The target was a glutaredoxin from Spirochaetales, a member of a family of small thiol-disulfide redox proteins.

Target sequence: MFDYVEYITVEGPNKNHDVEVYALSTCGFCKRALAFLRDQGISHRYIHVDLIPIEIKNKIKEALHDQFKEHVSFPFAVIDGKTTLIGFIESDWRKTLLDTK

The starting design was a minibinder of 74 residues.

Starting sequence: DPNSERAKRRHLRYARRTLRRLRRVLRRRGLNDRADMVREQLRLFVRRARRRTGNEVRQEFEDIFGFYVRRFLQ

The predicted pose of the binder on its target:
Amino acid sequence: MFDYVEYITVEGPNKNHDVEVYALSTCGFCKRALAFLRDQGISHRYIHVDLIPIEIKNKIKEALHDQFKEHVSFPFAVIDGKTTLIGFIESDWRKTLLDTK
Amino acid sequence: DPNSERAKRRHLRYARRTLRRLRRVLRRRGLNDRADMVREQLRLFVRRARRRTGNEVRQEFEDIFGFYVRRFLQ
């Protein structure tokens, strides 16, 4: 989503959605969200915003807030460039990413 | 002074009270695993705060817990 961010890409067989995750490397909720994506085989890309310069982290948070009108907490997932999953609540993530229409 | 040790201790007291309320609400809704995660993340947050300024502690609280507080304590 941001051209100044070096995302880490994790390939998986489920490519039904474009999944971008903004995370903290030390946060258990973020670890569980990323583990969920890997365990379900969901293709995604992510960045640990606590491991990049604080100025870039703040720029990301401001842009996410402005684009989606959400208070930013982590994990913050952008789905198909349009919707968000904020905080790891597994049932919400399953509904958004694994439910068929 | 928002970076004083006094201000940091005050915010840590606030964090403990608020997350205790959050854990209680989560348990009432049957979300015990999430309540346990909040307890674990609070413990680690407090430990990391030893090496953080008051501003960093306040920012980290919002980063980790802000969504859950707004979602479940509103």

The site on the target comprised Gly28, Phe29, Arg32, Lys57 and Lys61 in helices, Ile86 in a strand, and the loop residues Leu24, Thr26, Cys27, His71 to Phe74 and Gly87 to Ile89. The binder faced it with its second and third helices. Every structure and binding outcome described here was predicted by computation, and none was measured. Each variant was compared with its parent, the best design up to that point.

## Variant 1: Y68L

Y68L on the target: a probable large impairment. In the parent, Tyr68 of the binder's third helix lay against target Phe29 and Gly87 and hydrogen-bonded to the backbone of Phe88. Leucine kept the hydrophobic character but had neither ring nor hydroxyl, and the complex could no longer be modeled with confidence. The starting design remained the parent.

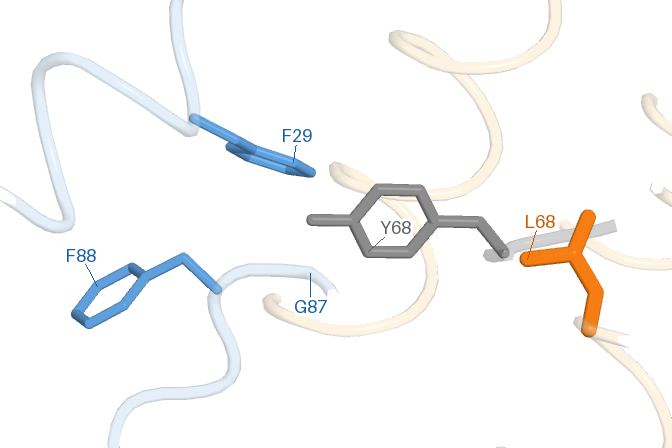
Y68L beside target Phe29, Gly87 and Phe88, with the old side chain gray, the new one orange and target residues blue. Only one of the repeated predictions is pictured each time, with dashes for its possible hydrogen bonds; the text goes by what most predictions agree on, which may be fewer bonds.

## Variant 2: F65W, R70W, F72K

The F65W, R70W, F72K variant was predicted to lose much of the parent's affinity. On the binder's third helix, Phe65 had grazed target Phe29, Arg70 had rested on target His71, and Phe72 had covered target Ile89. Added bulk or a charge beside Ile89 could have been at fault, but no reliable complex emerged and the effects could not be separated.

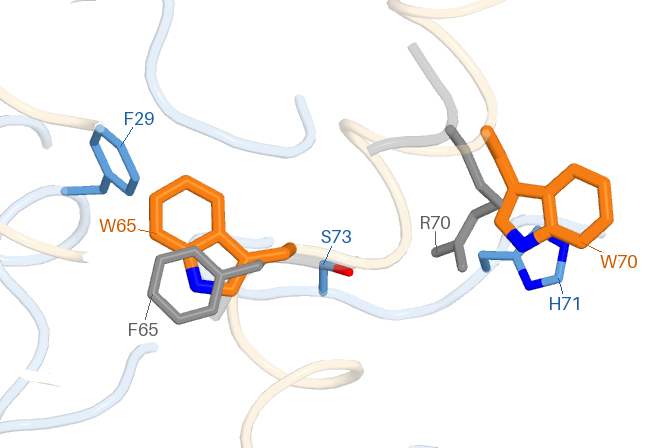
R70W and F65W with target Phe29, His71 and Ser73.

## Variant 3: R70S

In the model, the R70S variant engaged the target less strongly than the parent did. Serine, apparently too short to reach target His71 as arginine had, made no lasting contact. Binder Asp63 gained a backbone hydrogen bond to target Ser73, which evidently did not compensate.

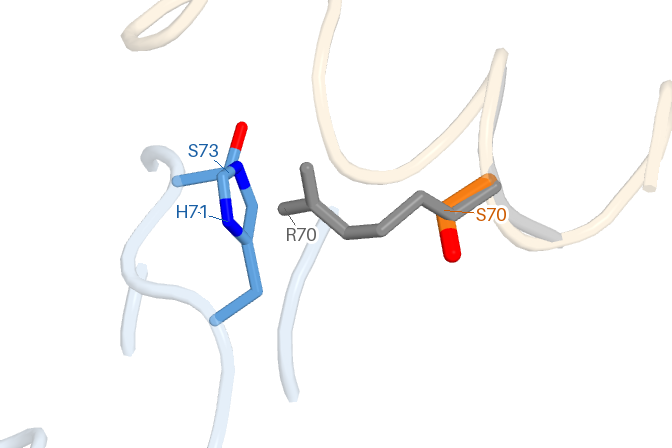
R70S near target His71 and Ser73.

## Variant 4: Q59R, F65M, R70T

Q59R with F65M and R70T, compared with the parent, was predicted to reduce affinity sharply. Binder Gln59 and Phe65 had only brushed target Lys61 and Phe29, respectively, while Arg70 had leaned on His71. The variant's placement was uncertain. Shortening residue 70 and adding positive charge near Lys61 were both plausible costs.

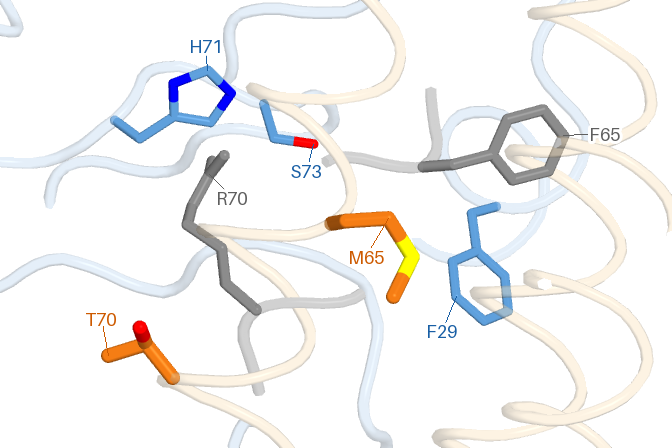
R70T and F65M with target Phe29, His71 and Ser73.

## Variant 5: Y68F

The mutation modeled here was Y68F, and it appeared to impair binding severely. Phenylalanine retained the ring that had met target Phe29 and Gly87, yet no dependable binding mode was found. Since only the hydroxyl had been removed, its hydrogen bond to the target's Phe88 backbone was probably central to positioning the binder.

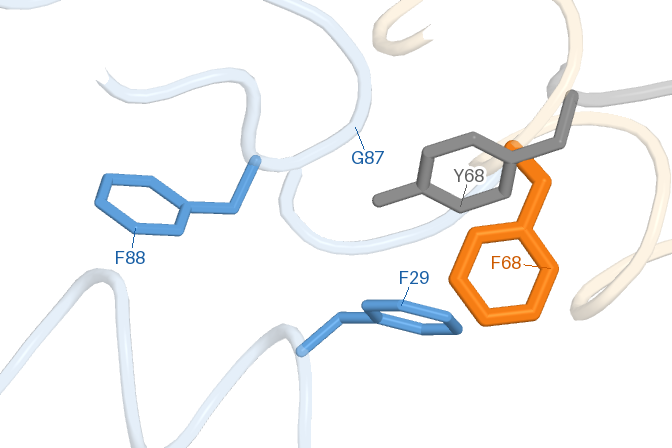
Y68F laid onto the parent's pose, beside target Phe29, Gly87 and Phe88.

## Variant 6: Q59N

Q59N on the target: probably a wash. Gln59, on the binder's third helix, had made only glancing contact with target Lys61, and the shorter asparagine made no consistent contact. That touch seemed to contribute little, and the parent was kept.

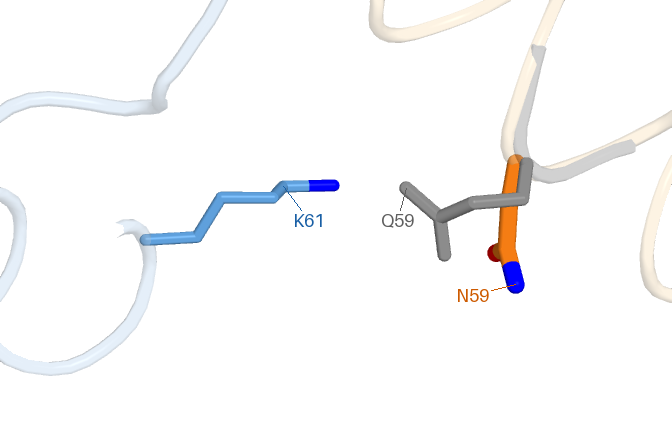
Q59N near target Lys61.

## Variant 7: Q41L, D63N, Y68F

The Q41L, D63N, Y68F variant was expected to lose a great deal of affinity. Gln41, on the binder's second helix, had packed against target Cys27 and Phe29 and hydrogen-bonded to the Gly28 backbone. Binder Asp63 had formed salt bridges with target Lys57 and Lys61. The mutations removed an amide, a charge and the Tyr68 hydroxyl, and the model settled on no clear arrangement. Y68F had been very costly alone, so the other two could not be judged.

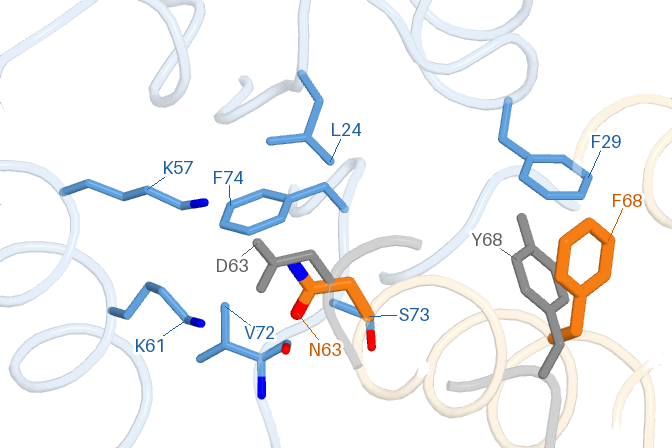
D63N and Y68F laid onto the parent's pose, among target residues including Phe29, Lys57, Lys61 and Phe74.

## Variant 8: D63N

As modeled, the D63N variant engaged the target far less strongly than the parent did. Asparagine preserved the packing and backbone hydrogen bond with target Phe74 and added a backbone bond to Ser73. However, the salt bridges to target Lys57 and Lys61 gave way to a hydrogen bond with Lys61 alone. With the side chain's shape nearly unchanged, the missing negative charge was the likely cause.

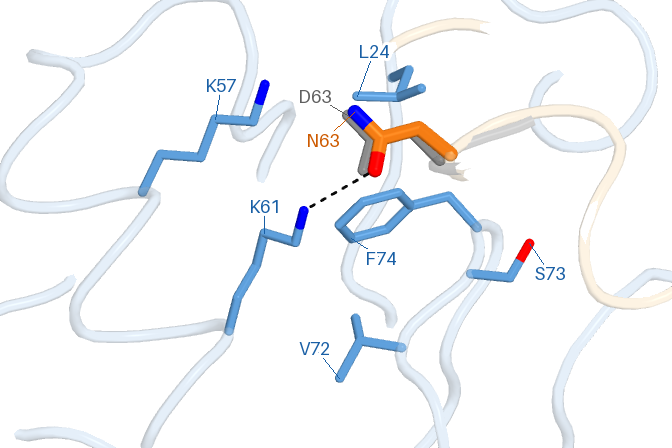
D63N with target Lys57, Lys61, Ser73 and Phe74.

## Variant 9: R70H

R70H, compared with the parent, was predicted to reduce affinity. Histidine still lay against target His71, but contacts shifted elsewhere. Binder Arg34 and Glu40 gained salt bridges to target Asp92 and Arg32, respectively, and binder Gly66 gained a backbone bond to target Ser73. Meanwhile, binder Met37 lost its packing on target Gly28, Gln41 its hydrogen bond to that glycine, and Ile64 its contact with target Phe29. Taken with R70S, this suggested that arginine's reach or charge mattered beyond simply touching His71.

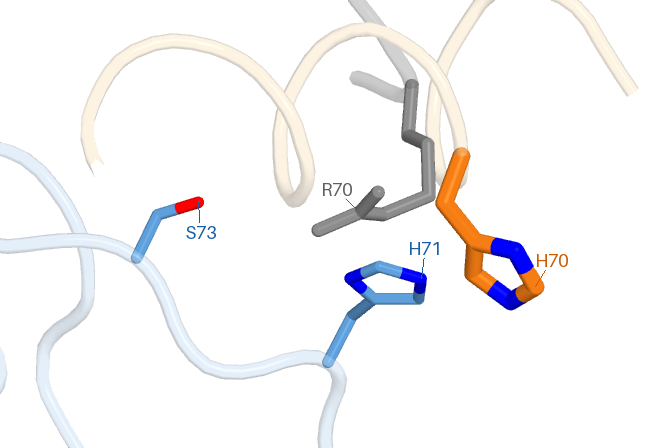
R70H near target His71 and Ser73.

## Variant 10: Y68I

Modeling Y68I suggested that it greatly impaired binding. Like leucine, isoleucine offered no flat ring for target Phe29 and Gly87 and no hydrogen-bond donor in its side chain for the Phe88 backbone. Again, the binder could not be placed reliably.

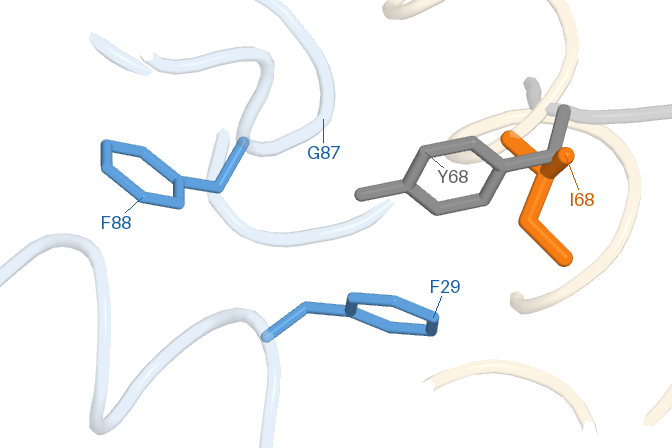
Y68I laid onto the parent's pose, beside target Phe29, Gly87 and Phe88.

## Variant 11: M37V, I64P, Y68H

M37V, I64P and Y68H on the target: a probable major impairment. Binder Met37 had spanned target Gly28, Phe29 and Arg32, and Ile64 and Tyr68 had also met Phe29. No trustworthy complex was obtained. Valine and histidine were shorter than the residues they replaced, and proline could have distorted the third helix, so several causes were possible.

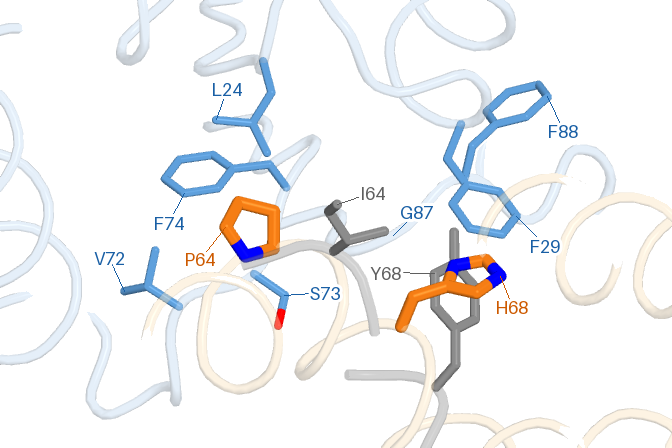
Y68H and I64P laid onto the parent's pose, among target residues including Phe29, Phe74, Gly87 and Phe88.

## Variant 12: R34V, I64W, R71N

The R34V, I64W, R71N variant was predicted to gain affinity. On the binder's second helix, Arg34 had only skimmed target Ile89 and Glu90, whereas valine packed against Ile89, a good hydrophobic match. Binder Trp64 lay on target Thr26 and Cys27 instead of Phe29, and binder Arg48 also came to rest on Thr26. Asn71 gave up the arginine's salt bridge to target Asp92 and formed no stable replacement. No single mutation could be credited, and all three were carried into the new parent.

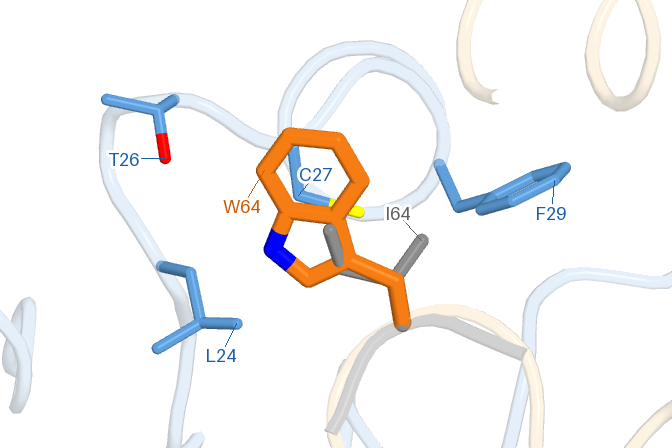
I64W with target Leu24, Thr26, Cys27 and Phe29.

## Variant 13: W64T

In the prediction, the W64T variant engaged the target more strongly than its parent did. Threonine surrendered the tryptophan's packing on target Thr26 and Cys27 and only lightly touched Leu24, Cys27, Phe29 and Phe74. Binder Arg48 and Phe65 lost their packing on target Thr26 and Phe29, respectively, while binder Arg70 gained a hydrogen bond to target Ser73. The contacts did not readily explain the gain, though a smaller side chain may have let the helix seat better. This variant became the parent.

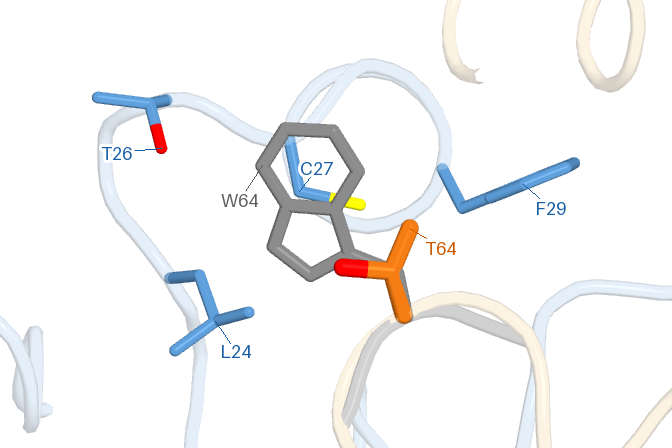
W64T with target Leu24, Thr26, Cys27 and Phe29.

## Variant 14: Q41E, E62D, D63N

Q41E with E62D and D63N, compared with the parent, was predicted to reduce affinity greatly. Binder Glu41 kept the contacts with target Gly28 and Phe29 but lost Cys27. Binder Asp62 retained the backbone bond to target Ser73 and added packing and a hydrogen bond with His71. Asn63 again traded the salt bridges to both target lysines for a hydrogen bond to Lys61.

Elsewhere, binder Phe65 regained target Phe29, but binder Asp33, Val34 and Met37 lost contacts with target Arg32, Ile89 and Gly28, respectively. Given variant 8, neutralizing Asp63 may have been enough to explain the decline.

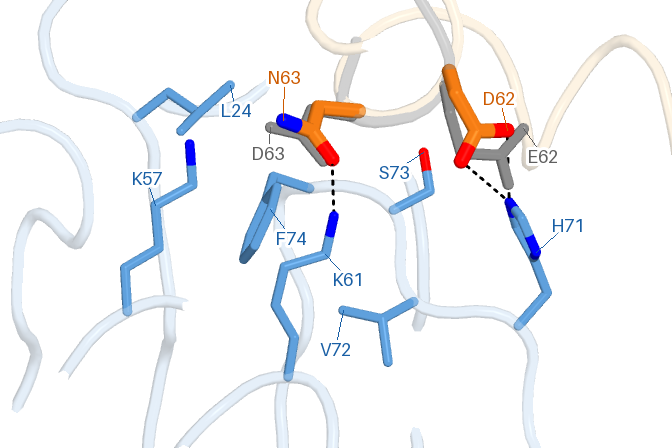
D63N and E62D with target Lys57, Lys61, His71, Ser73 and Phe74.

## Variant 15: M37I, T64R, Y68K

The mutations modeled here were M37I, T64R and Y68K, and together they appeared to impair binding heavily. In the parent, Met37 lay across target Gly28, Phe29 and Arg32, Thr64 sat lightly among mostly nonpolar residues, and Tyr68 met target Phe29, Ile89 and the Phe88 backbone. The variant had no well-defined position on the target. Losing the tyrosine and bringing two positive charges to a hydrophobic surface were likely liabilities.

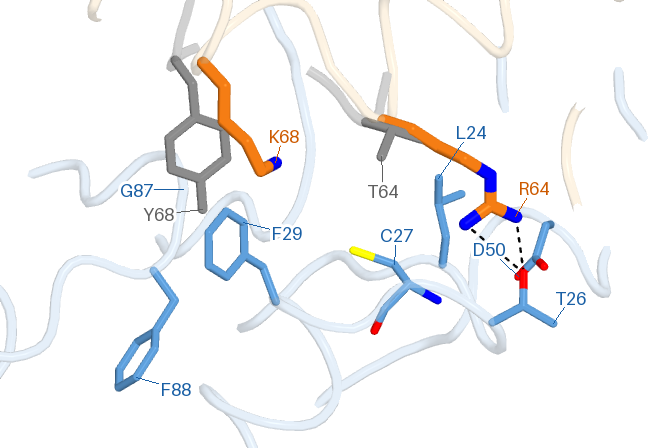
Y68K and T64R laid onto the parent's pose, among target residues including Leu24, Cys27, Phe29 and Phe88.

## Variant 16: N32D, L44Q, T64I

N32D, L44Q and T64I on the target: probably no real change. On the binder's second helix, residue 32 had no persistent target contact before or after, and Gln44 merely brushed target Thr26, where leucine had made no steady contact. Ile64 replaced threonine's light touches with packing on target Phe29. Unless the effects canceled, either side chain suited position 64. The parent was kept.

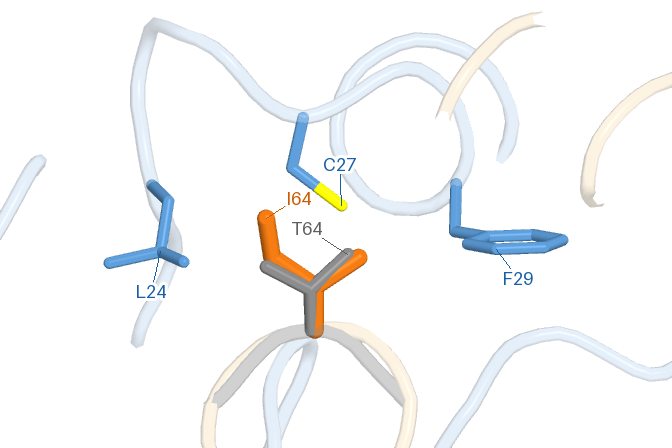
T64I with target Leu24, Cys27 and Phe29.

## The final design and the target's preferences

The best design was variant 13, which differed from the start by R34V, I64T and R71N. Its interface was modeled with confidence, and its predicted binding was far better than the starting design's.

Final sequence: DPNSERAKRRHLRYARRTLRRLRRVLRRRGLNDVADMVREQLRLFVRRARRRTGNEVRQEFEDTFGFYVRNFLQ

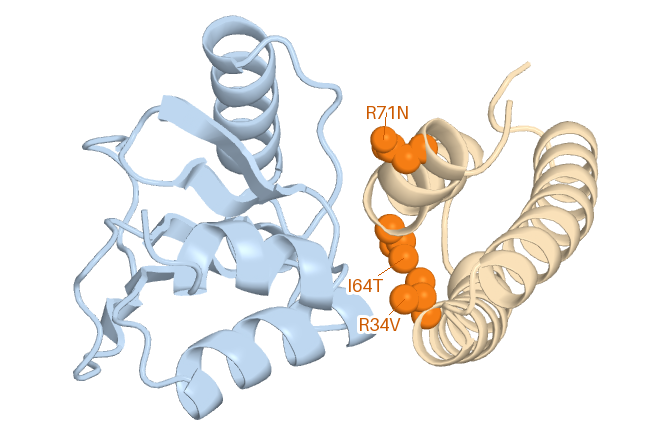
The final complex, with the target pale blue, the binder pale orange and side chains that differ from the start as orange spheres.

The predictions favored three features of the binder's third helix: Tyr68, with its ring on target Phe29 and its hydroxyl available to the Phe88 backbone; a negative Asp63 between target Lys57 and Lys61; and a long Arg70 reaching target His71 and Ser73. Position 64 did better with threonine than tryptophan, and isoleucine also seemed acceptable.

Around these, binder Val34, Phe67 and Phe72 gave hydrophobic cover to target Ile89, while Met37, Val38 and Gln41 surrounded target Phe29, with Gln41 also bonding to the Gly28 backbone. None of these was tested alone. Binder positions 32, 44 and 59 tolerated the changes to aspartate, glutamine and asparagine, respectively, and the salt bridge from position 71 seemed dispensable. The predictions argued against replacing Tyr68, even with phenylalanine, neutralizing Asp63, or shortening Arg70.